# Nanobody interface notes: gas vesicle protein

Target, a gas vesicle protein from Eubacteriales: MGVVDVVRATEDFFRVVLNKDTSVIAVVPTEDGWNVRAEVIEDIEYLRERAKDDVVALYEVRLDRLLNILGFDRIDMRERDDFGSKG

Starting design, a nanobody numbered sequentially along the chain shown: QVQLQESGGGLVQAGGSLRLSCTYSGQIFGNSAFGWFRQAPGKERETVATIYVGPGFTQYADAVKGRFTISRDNAKDTVYLEMNSLKPEDTAVYYCASTLLVSSGGEFDNWGQGTQVTVSS

Computed backbone of the complex, before any changes:
């Protein structure tokens, strides 16, 4: 099972089970499977006003060697610097 | 390959409870998911609840949060939807569906035939 399958398992899990679109930004092999970092654009009141910078949540997702999702945690939230373009 | 059969639908008074069952046969993997969906006359089919087979992570539509519970009994090869505090707007045909993540492209592609739930006022 290769990196493409790990990415797909993670993206499918977020979309199908959690109803969130995500972007995988890192895949790291571990002794027992894989750690994956994924970003989600958070739908919060601040973003809905569109007057401030977007917020991106960073998740760490753990998978076993069979690509089962074992757990996930939100490990950071950061401001995305899109505001400079007036976009 | 996975076959799904719903049961437990029927007529119930508003405020009442029902438990739907979805019995499955065929091979289920840890990266499989099940979902309950519903379709009322004249409306598009909508997601009600999902469950991931591995650790059992769940998600619910806003309209049913706190009233419905999805669960899976591995010993009986069955996924349940416990429906409490039922409302007339819950009236619909309820479908069980499954998917194998990765293989299906993130969409439910295996569907049961549906069971009618009717909630009277």
């Amino acid at each position: 099972m290769g990196v493409v399958d790990v990415v797909r398992a993670t993206e499918d899990f977020f979309r199908v089970v959690l109803n969130k679109d995500t972007s995988v930004i890192a895949v790291v092999p571990t002794e027992d499977g894989w750690n994956v970092r994924a970003e989600v654009i958070e739908d919060i009141e601040y973003l809905r006003e569109r007057a401030k910078d977007d917020v991106v949540a960073l998740y760490e997702v753990r998978l076993d060697r069979l690509l089962n999702i074992l757990g996930f945690d939100r490990i950071d939230m950061r401001e995305r610097d899109d505001f400079g373009s007036k976009g | 390959q996975v076959q799904l059969q719903e049961s437990g639908g029927g007529l119930v008074q508003a405020g009442g409870s029902l438990r739907l069952s979805c019995t499955y046969s065929g091979q289920i993997f840890g990266n499989s998911a099940f979902g309950w969906f519903r379709q009322a006359p004249g409306k598009e089919r909508e997601t009600v609840a999902t469950i991931y087979v591995g650790p059992g992570f769940t998600q619910y539509a806003d309209a049913v949060k706190g009233r419905f519970t999805i669960s899976r009994d591995n010993a009986k090869d069955t996924v349940y939807l416990e429906m409490n505090s039922l409302k007339p707007e819950d009236t619909a045909v309820y479908y069980c569906a499954s998917t194998l993540l990765v293989s299906s492209g993130g969409e439910f592609d295996n569907w049961g035939q549906g069971t009618q739930v009717t909630v009277s006022s």

Every structure and every binding outcome on this page is computed; none has been measured.

## CDR3 near Val16 and the tip of CDR2

The first round makes one replacement in the binder's CDR3 loop, glutamate 107 to serine. In this binder, glutamate 107 to serine is predicted to boost binding, and it joins the baseline. Glu107 only grazes the target's Val16, on a helix, and Ser107 touches it just as lightly. The contacts therefore don't explain the gain. One possible reason is that a negative charge sits poorly beside a hydrophobic valine, while a small neutral serine is easier to accommodate.

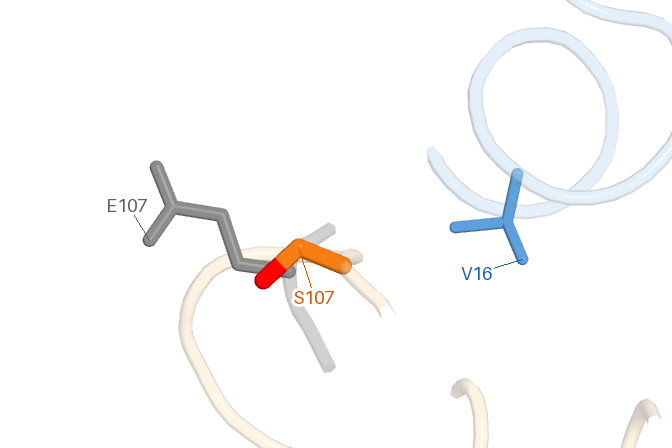
Glutamate 107 to serine beside the target's Val16, with the old side chain in gray, the new one in orange and the target in blue. In every panel, a dashed line is a polar contact in that particular model; the text goes by what most predictions agree on, which may be fewer bonds.

The next round moves to the binder's CDR2 loop, with proline 55 to alanine. Affinity after proline 55 to alanine is predicted to stand above that of the running best, so alanine is carried forward. Pro55 packs against the target's Leu70, on a strand, whereas the smaller Ala55 makes only light contact with Ile69 and Leu70. The gains appear elsewhere: the binder's Asn31 forms hydrogen bonds with Leu67 and Asn68 of the target, and the binder's Ser104 forms one with Asp12. These new polar contacts may outweigh the packing lost at position 55.

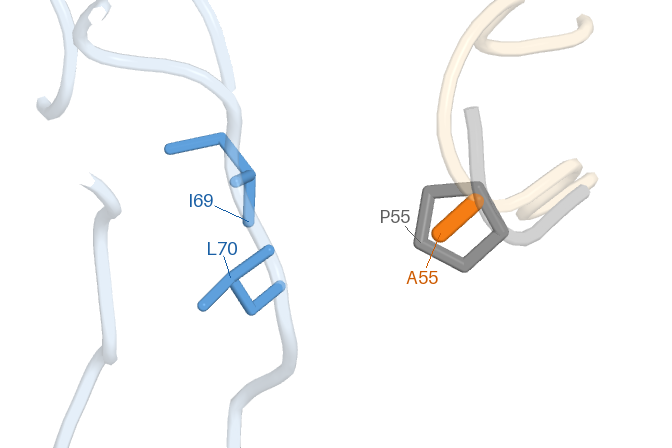
Proline 55 to alanine in CDR2, shown with the target's Ile69 and Leu70.

Two positions along in CDR2, the replacement is phenylalanine 57 to tyrosine. Within the binder, the phenylalanine 57 to tyrosine change is predicted to decrease its affinity for the target, and the baseline keeps Phe57. That phenylalanine packs on the target's Phe13, Leu70, Gly71 and Phe72. Tyr57 holds on to Phe13, Gly71 and Phe72 but gives up Leu70, while the binder's Val102 picks up a contact with Ala9. The reduced hydrophobic contact at Leu70 is a plausible cost, since alanine 55 does little to cover that residue.

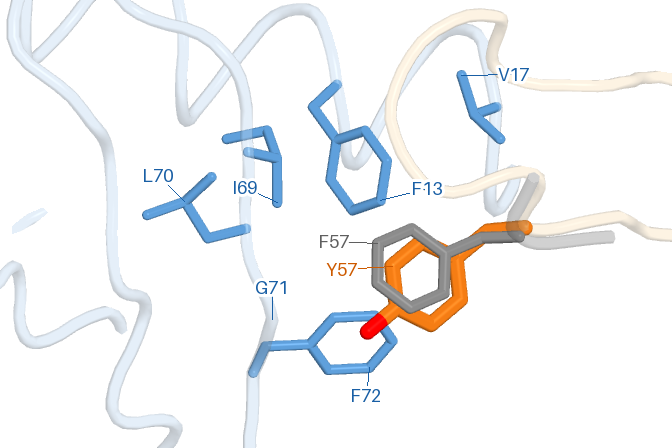
Phenylalanine 57 to tyrosine in CDR2, with the target's Phe13, Val17, Ile69, Leu70, Gly71 and Phe72.

## The Val17 and Ile69 surface, and Asp12

This round combines three replacements in the binder: alanine 33 to glycine in CDR1, and threonine 50 to serine and tyrosine 52 to aspartate in CDR2. All told, the triple variant is predicted to bind the target much more weakly, and none of the three is kept. In the baseline, Ala33 lightly touches the target's Val16 and Val17. Thr50 packs on Val17 and hydrogen-bonds to its backbone, and Tyr52 packs on Phe13, Val17 and Ile69 while hydrogen-bonding to the backbone of Ile69. The model finds no dependable placement for the variant, so there are no new contacts to compare. A negative charge among hydrophobic residues is a likely contributor, but this round cannot separate the three effects.

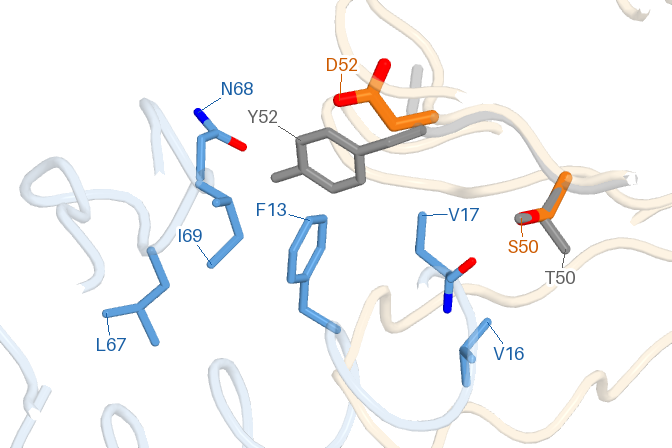
Tyrosine 52 to aspartate and threonine 50 to serine, laid onto the earlier design's pose, near the target's Phe13, Val16, Val17, Leu67, Asn68 and Ile69.

A single replacement follows at the same CDR2 position, tyrosine 52 to phenylalanine. In this binder, tyrosine 52 to phenylalanine is predicted to reduce binding by a large margin, and Tyr52 stays. The two side chains differ only by a hydroxyl group. Phenylalanine keeps the aromatic ring but cannot make tyrosine's hydrogen bond to the backbone of the target's Ile69, which may be what the design misses. The variant's pose is too uncertain to show what happens to the packing.

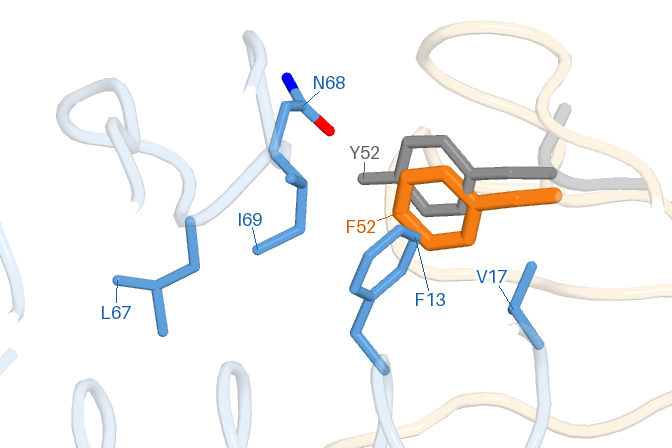
Tyrosine 52 to phenylalanine, with the target's Phe13, Val17, Leu67, Asn68 and Ile69.

In CDR3, the replacement is serine 104 to phenylalanine. Affinity after serine 104 to phenylalanine is predicted to stand below that of the running best, so the serine remains. Ser104 hydrogen-bonds to the target's Asp12; Phe104 settles on no steady contact. The hydrogen bond from the binder's Asn31 to the backbone of Leu67 disappears as well. A hydrophobic ring cannot replace serine's polar contact with an acidic residue, which probably accounts for part of the loss.

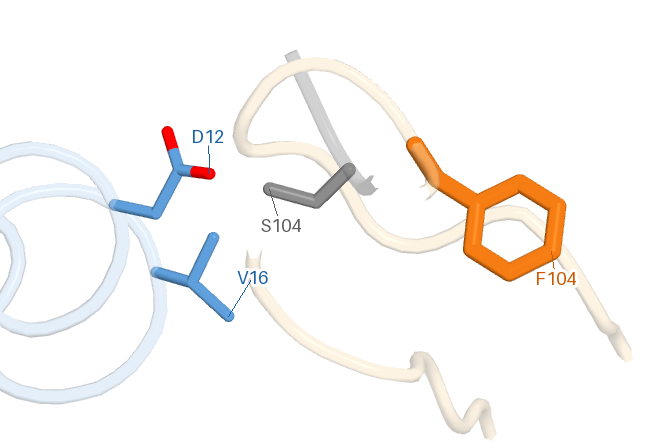
Serine 104 to phenylalanine in CDR3, with the target's Asp12 and Val16.

Back in CDR2, the replacement is tyrosine 52 to lysine. Within the binder, the tyrosine 52 to lysine change is predicted to decrease its affinity for the target sharply, and the baseline is unchanged. Tyrosine's ring lies against the target's Phe13, Val17 and Ile69, and its hydroxyl reaches the Ile69 backbone. Lysine brings a positive charge to these hydrophobic neighbors, a probable mismatch. No reliable pose emerges for the variant, so its actual contacts remain unknown.

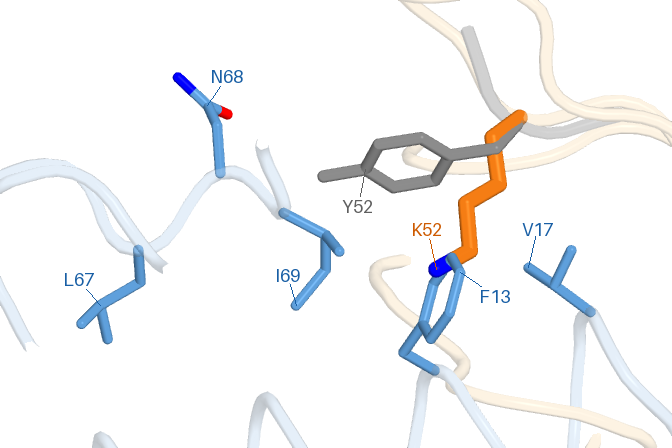
Tyrosine 52 to lysine, laid onto the earlier design's pose, with the target's Phe13, Val17, Leu67, Asn68 and Ile69.

## CDR2 over the strand, CDR3 along the helix

Three replacements arrive together: phenylalanine 29 to tyrosine in CDR1, and alanine 55 to isoleucine and phenylalanine 57 to tyrosine in CDR2. All told, the triple variant is predicted to bind the target more strongly, and all three replacements enter the baseline. Position 29 has no steady target contact before or after. Ile55 packs on the target's Leu70, where Ala55 made only light contact. Tyr57 now rests on Val17, Leu18 and Phe72, whereas Phe57 packed on Phe13, Leu70, Gly71 and Phe72. The hydrogen bonds from the binder's Asn31 to Leu67 and from Ser104 to Asp12 are lost. Fuller hydrophobic cover of Leu70 by isoleucine may help, but the gain belongs to the set.

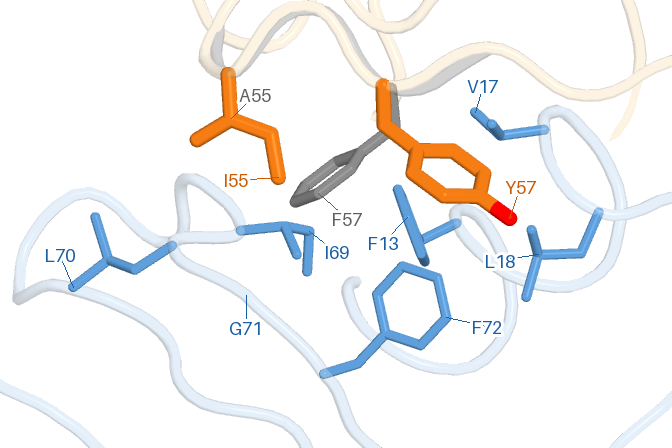
Phenylalanine 57 to tyrosine and alanine 55 to isoleucine, with the target's Phe13, Val17, Leu18, Ile69, Leu70, Gly71 and Phe72.

Another set of three covers both loops: tyrosine 52 to leucine in CDR2, with valine 102 to glycine and serine 103 to isoleucine in CDR3. In this binder, the combination is predicted to reduce binding, and the baseline stands. Leu52 still packs on the target's Phe13 and Ile69 but loses Val17 and the hydrogen bond to the Ile69 backbone. Gly102 gains a hydrogen bond from its own backbone to Asp12, Ile103 grazes Asp12, and the binder's Ile55 adds packing on Ile69. Leucine's lack of a polar group is one possible cause, though three changes are mixed here.

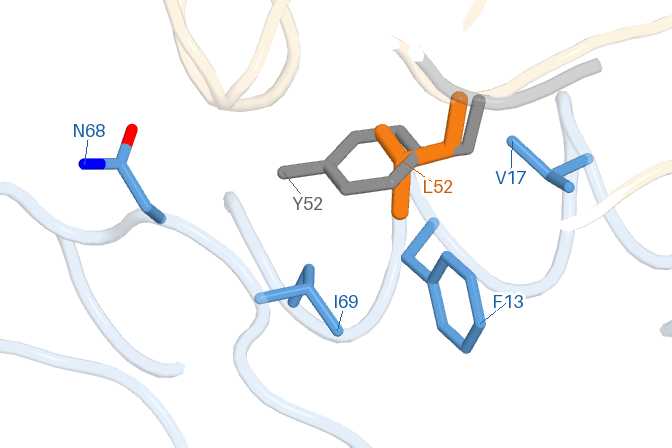
Tyrosine 52 to leucine in CDR2, with the target's Phe13, Val17, Asn68 and Ile69.

One member of that set is now tested alone: valine 102 to glycine. Affinity after valine 102 to glycine is predicted to stand level with that of the running best, and the baseline retains Val102. The valine has no steady target contact, so removing its side chain costs little that the model can show. Gly102's backbone hydrogen-bonds to the target's Asp12. The binder's Asn31 and Ser104 also form hydrogen bonds, to the Leu67 backbone and to Asp12, and its Thr99 packs on Val16. Why these additions bring no predicted gain is unclear.

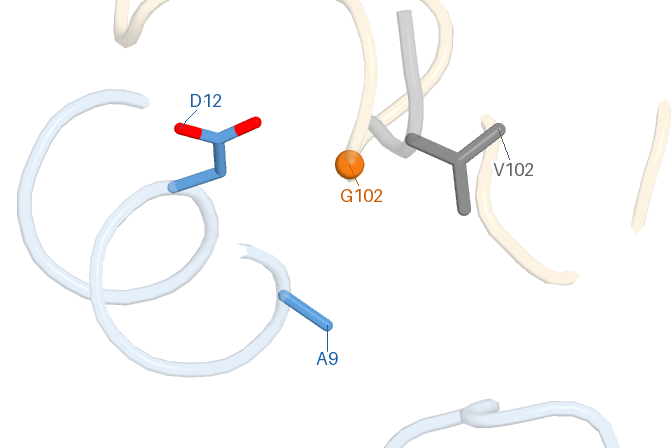
Valine 102 to glycine in CDR3, with the target's Ala9 and Asp12.

## The CDR2 contact face

Here the replacement is threonine 50 to leucine. Within the binder, the threonine 50 to leucine change is predicted to decrease its affinity for the target greatly, and Thr50 stays. Threonine both packs on the target's Val17 and hydrogen-bonds to its backbone. Leucine is larger and hydrophobic, with no polar group in its side chain to keep that bond, a likely source of the loss. The model does not place the variant with confidence, so its contacts cannot be read.

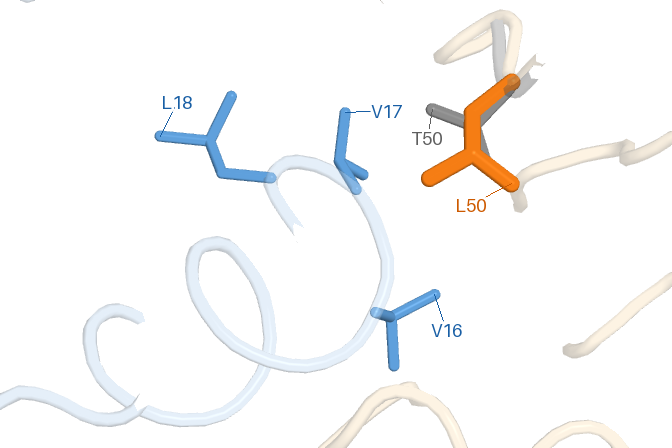
Threonine 50 to leucine, laid onto the earlier design's pose, with the target's Val16, Val17 and Leu18.

The next replacement, tyrosine 52 to leucine, is made without companions. All told, the tyrosine 52 to leucine variant is predicted to bind the target more weakly, and the baseline keeps its tyrosine. Leu52 packs on the same three target residues, Phe13, Val17 and Ile69, but the hydrogen bond to the Ile69 backbone is gone. Additional contacts appear from the binder's Asn31 to the Leu67 backbone, Ile55 to Ile69 and Thr99 to Val16. They do not offset the change, perhaps because leucine lacks tyrosine's hydroxyl.

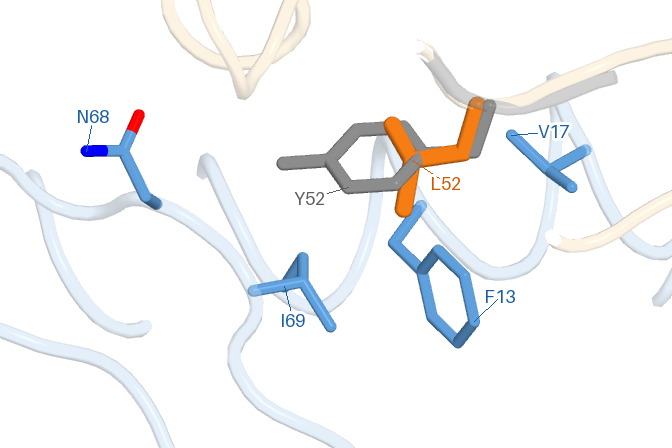
Tyrosine 52 to leucine as a single replacement, with the target's Phe13, Val17, Asn68 and Ile69.

At the CDR2 tip, the replacement is isoleucine 55 to valine. In this binder, isoleucine 55 to valine is predicted to reduce binding by a wide margin, so isoleucine remains. Ile55 packs on the target's Leu70; Val55, slightly smaller, only brushes Ile69 and Leu70. The binder's Val102 gains packing on Ala9. Less hydrophobic cover of Leu70 fits the direction of the change, but the contacts alone do not explain so large a drop.

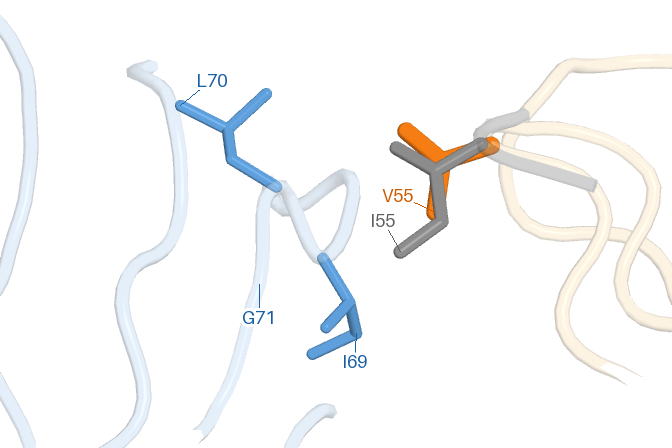
Isoleucine 55 to valine, with the target's Ile69, Leu70 and Gly71.

The round after that makes the replacement tyrosine 52 to aspartate by itself. Affinity after tyrosine 52 to aspartate is predicted to stand far below that of the running best, and it is set aside. Tyrosine's packing on the target's Phe13, Val17 and Ile69 has no obvious equivalent in a short, negatively charged side chain, which probably suits this hydrophobic surface badly. As no trustworthy pose is available, the fate of each contact is unknown.

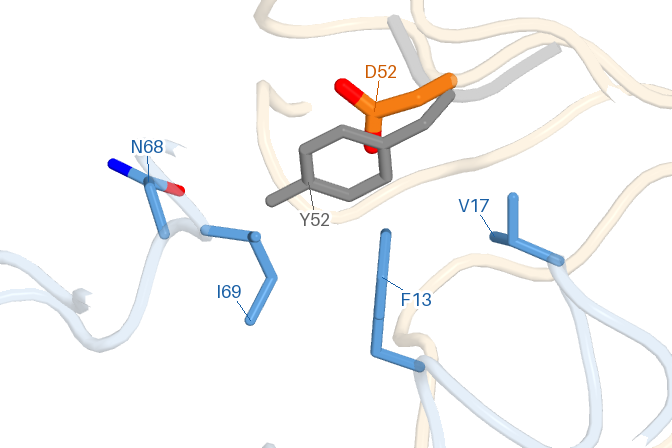
Tyrosine 52 to aspartate, laid onto the earlier design's pose, with the target's Phe13, Val17, Asn68 and Ile69.

## CDR3 beside the helix, CDR2 beside Phe72

In CDR3, the replacement is glycine 106 to asparagine. Within the binder, the glycine 106 to asparagine change is predicted to decrease its affinity for the target, and the glycine is retained. Gly106 uses its backbone to hydrogen-bond to the target's Asp12. Asn106 loses that bond and packs on Asp12 and Arg15 instead. The binder's Asn31 gains a hydrogen bond to the Leu67 backbone, while Tyr57 gives up its packing on Val17. The larger side chain may be disturbing a spot that suits glycine.

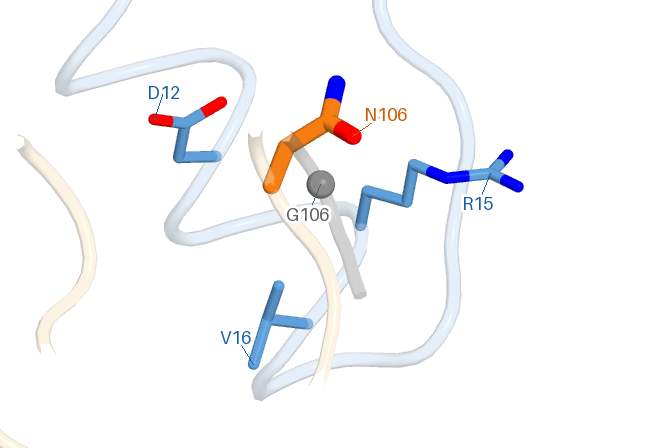
Glycine 106 to asparagine in CDR3, with the target's Asp12, Arg15 and Val16.

Tyrosine 52 to phenylalanine returns, this time on the current baseline. All told, the tyrosine 52 to phenylalanine variant is predicted to bind the target more weakly, though the drop is less severe than on the earlier baseline. Tyrosine stays. Phe52 retains the packing on the target's Phe13, Val17 and Ile69, but not the hydrogen bond to the Ile69 backbone. The binder's Asn31 gains hydrogen bonds to the backbones of Leu67 and Ile69, and Ile55 gains packing on Phe72. With the ring's contacts intact, the missing hydroxyl is the likeliest cause.

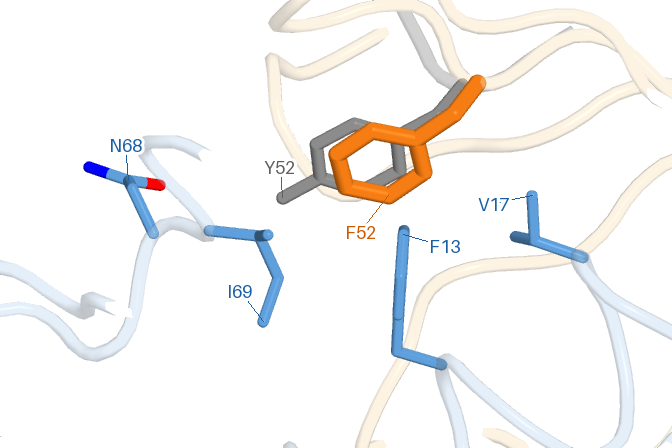
Tyrosine 52 to phenylalanine on the current baseline, with the target's Phe13, Val17, Asn68 and Ile69.

Three CDR3 replacements come together next: leucine 101 to glycine, glycine 106 to aspartate and phenylalanine 108 to tryptophan. In this binder, the trio is predicted to reduce binding severely, and none is adopted. Leu101 packs on the target's Phe13 and Val16; Gly101 has no steady contact. Asp106 loses the backbone hydrogen bond to Asp12 and only grazes Val16, while Trp108 packs on Val16 as Phe108 did. The binder's Val102 gains Phe13 and Val16, but Tyr57 loses Val17. Removing leucine's hydrophobic side chain may matter, although the individual shares are unknown.

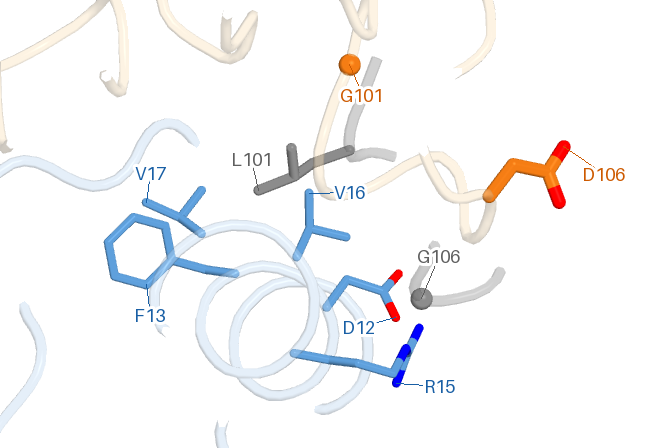
Leucine 101 to glycine and glycine 106 to aspartate, with the target's Asp12, Phe13, Arg15, Val16 and Val17.

In CDR2, the replacement is tyrosine 57 to arginine. Affinity after tyrosine 57 to arginine is predicted to stand far below that of the running best, so Tyr57 remains. Its aromatic ring packs on the target's Val17, Leu18 and Phe72. Arginine puts a positive charge among those hydrophobic residues, a plausible reason for the loss. The variant has no settled pose from which to check its contacts.

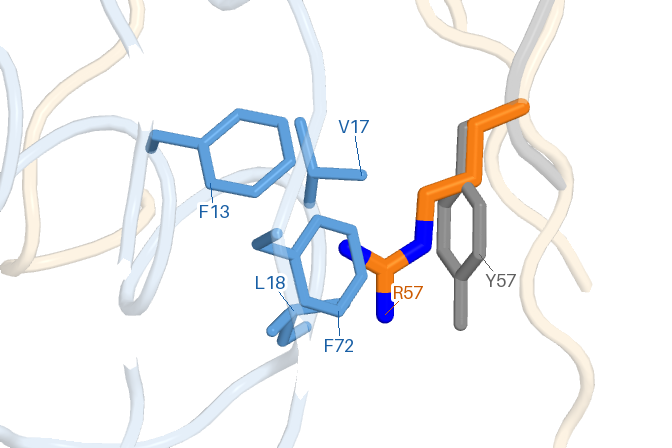
Tyrosine 57 to arginine, laid onto the earlier design's pose, with the target's Phe13, Val17, Leu18 and Phe72.

## The resulting interface

The best design overall is the baseline set by the round that introduced Tyr29, Ile55 and Tyr57 together, on top of the earlier Ser107. It is predicted to bind far more strongly than the starting design, with moderate confidence in its modelled interface.

Final design: QVQLQESGGGLVQAGGSLRLSCTYSGQIYGNSAFGWFRQAPGKERETVATIYVGIGYTQYADAVKGRFTISRDNAKDTVYLEMNSLKPEDTAVYYCASTLLVSSGGSFDNWGQGTQVTVSS

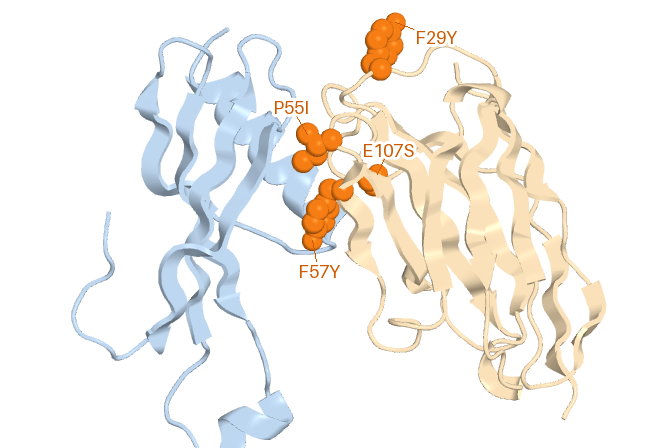
The whole final complex, with the target in pale blue, the binder in pale orange and the side chains that differ from the start as orange spheres.

## What this target wants from a binder

The predictions favor a CDR2 that covers the target's hydrophobic surface while making a few exact hydrogen bonds. Position 52 is the clearest case: tyrosine combines packing on Phe13, Val17 and Ile69 with a bond to the Ile69 backbone. Phenylalanine and leucine can keep the packing yet still lose predicted affinity, and aspartate and lysine fare much worse. Position 50 favors threonine, small and polar, against Val17; leucine is strongly disfavored.

Position 55 favors isoleucine over valine against Leu70. At position 57, an aromatic side chain suits Val17, Leu18 and Phe72, and arginine is best avoided. The choice between phenylalanine and tyrosine there seems to depend on context: tyrosine alone lowers predicted affinity, but it belongs to the successful set with Ile55 and Tyr29.

In CDR3, the predictions favor glycine at 106, whose backbone bonds to Asp12, and serine rather than glutamate at 107. Serine is preferred to phenylalanine at 104 in the one background tested. Leu101 and Phe108 supply hydrophobic contact with the helix, but they were changed only as part of a set, so their separate importance is unproven. Position 102 tolerates glycine or valine. Overall, the things to avoid are charges placed against the hydrophobic patch and hydrophobic swaps that give up a hydrogen bond.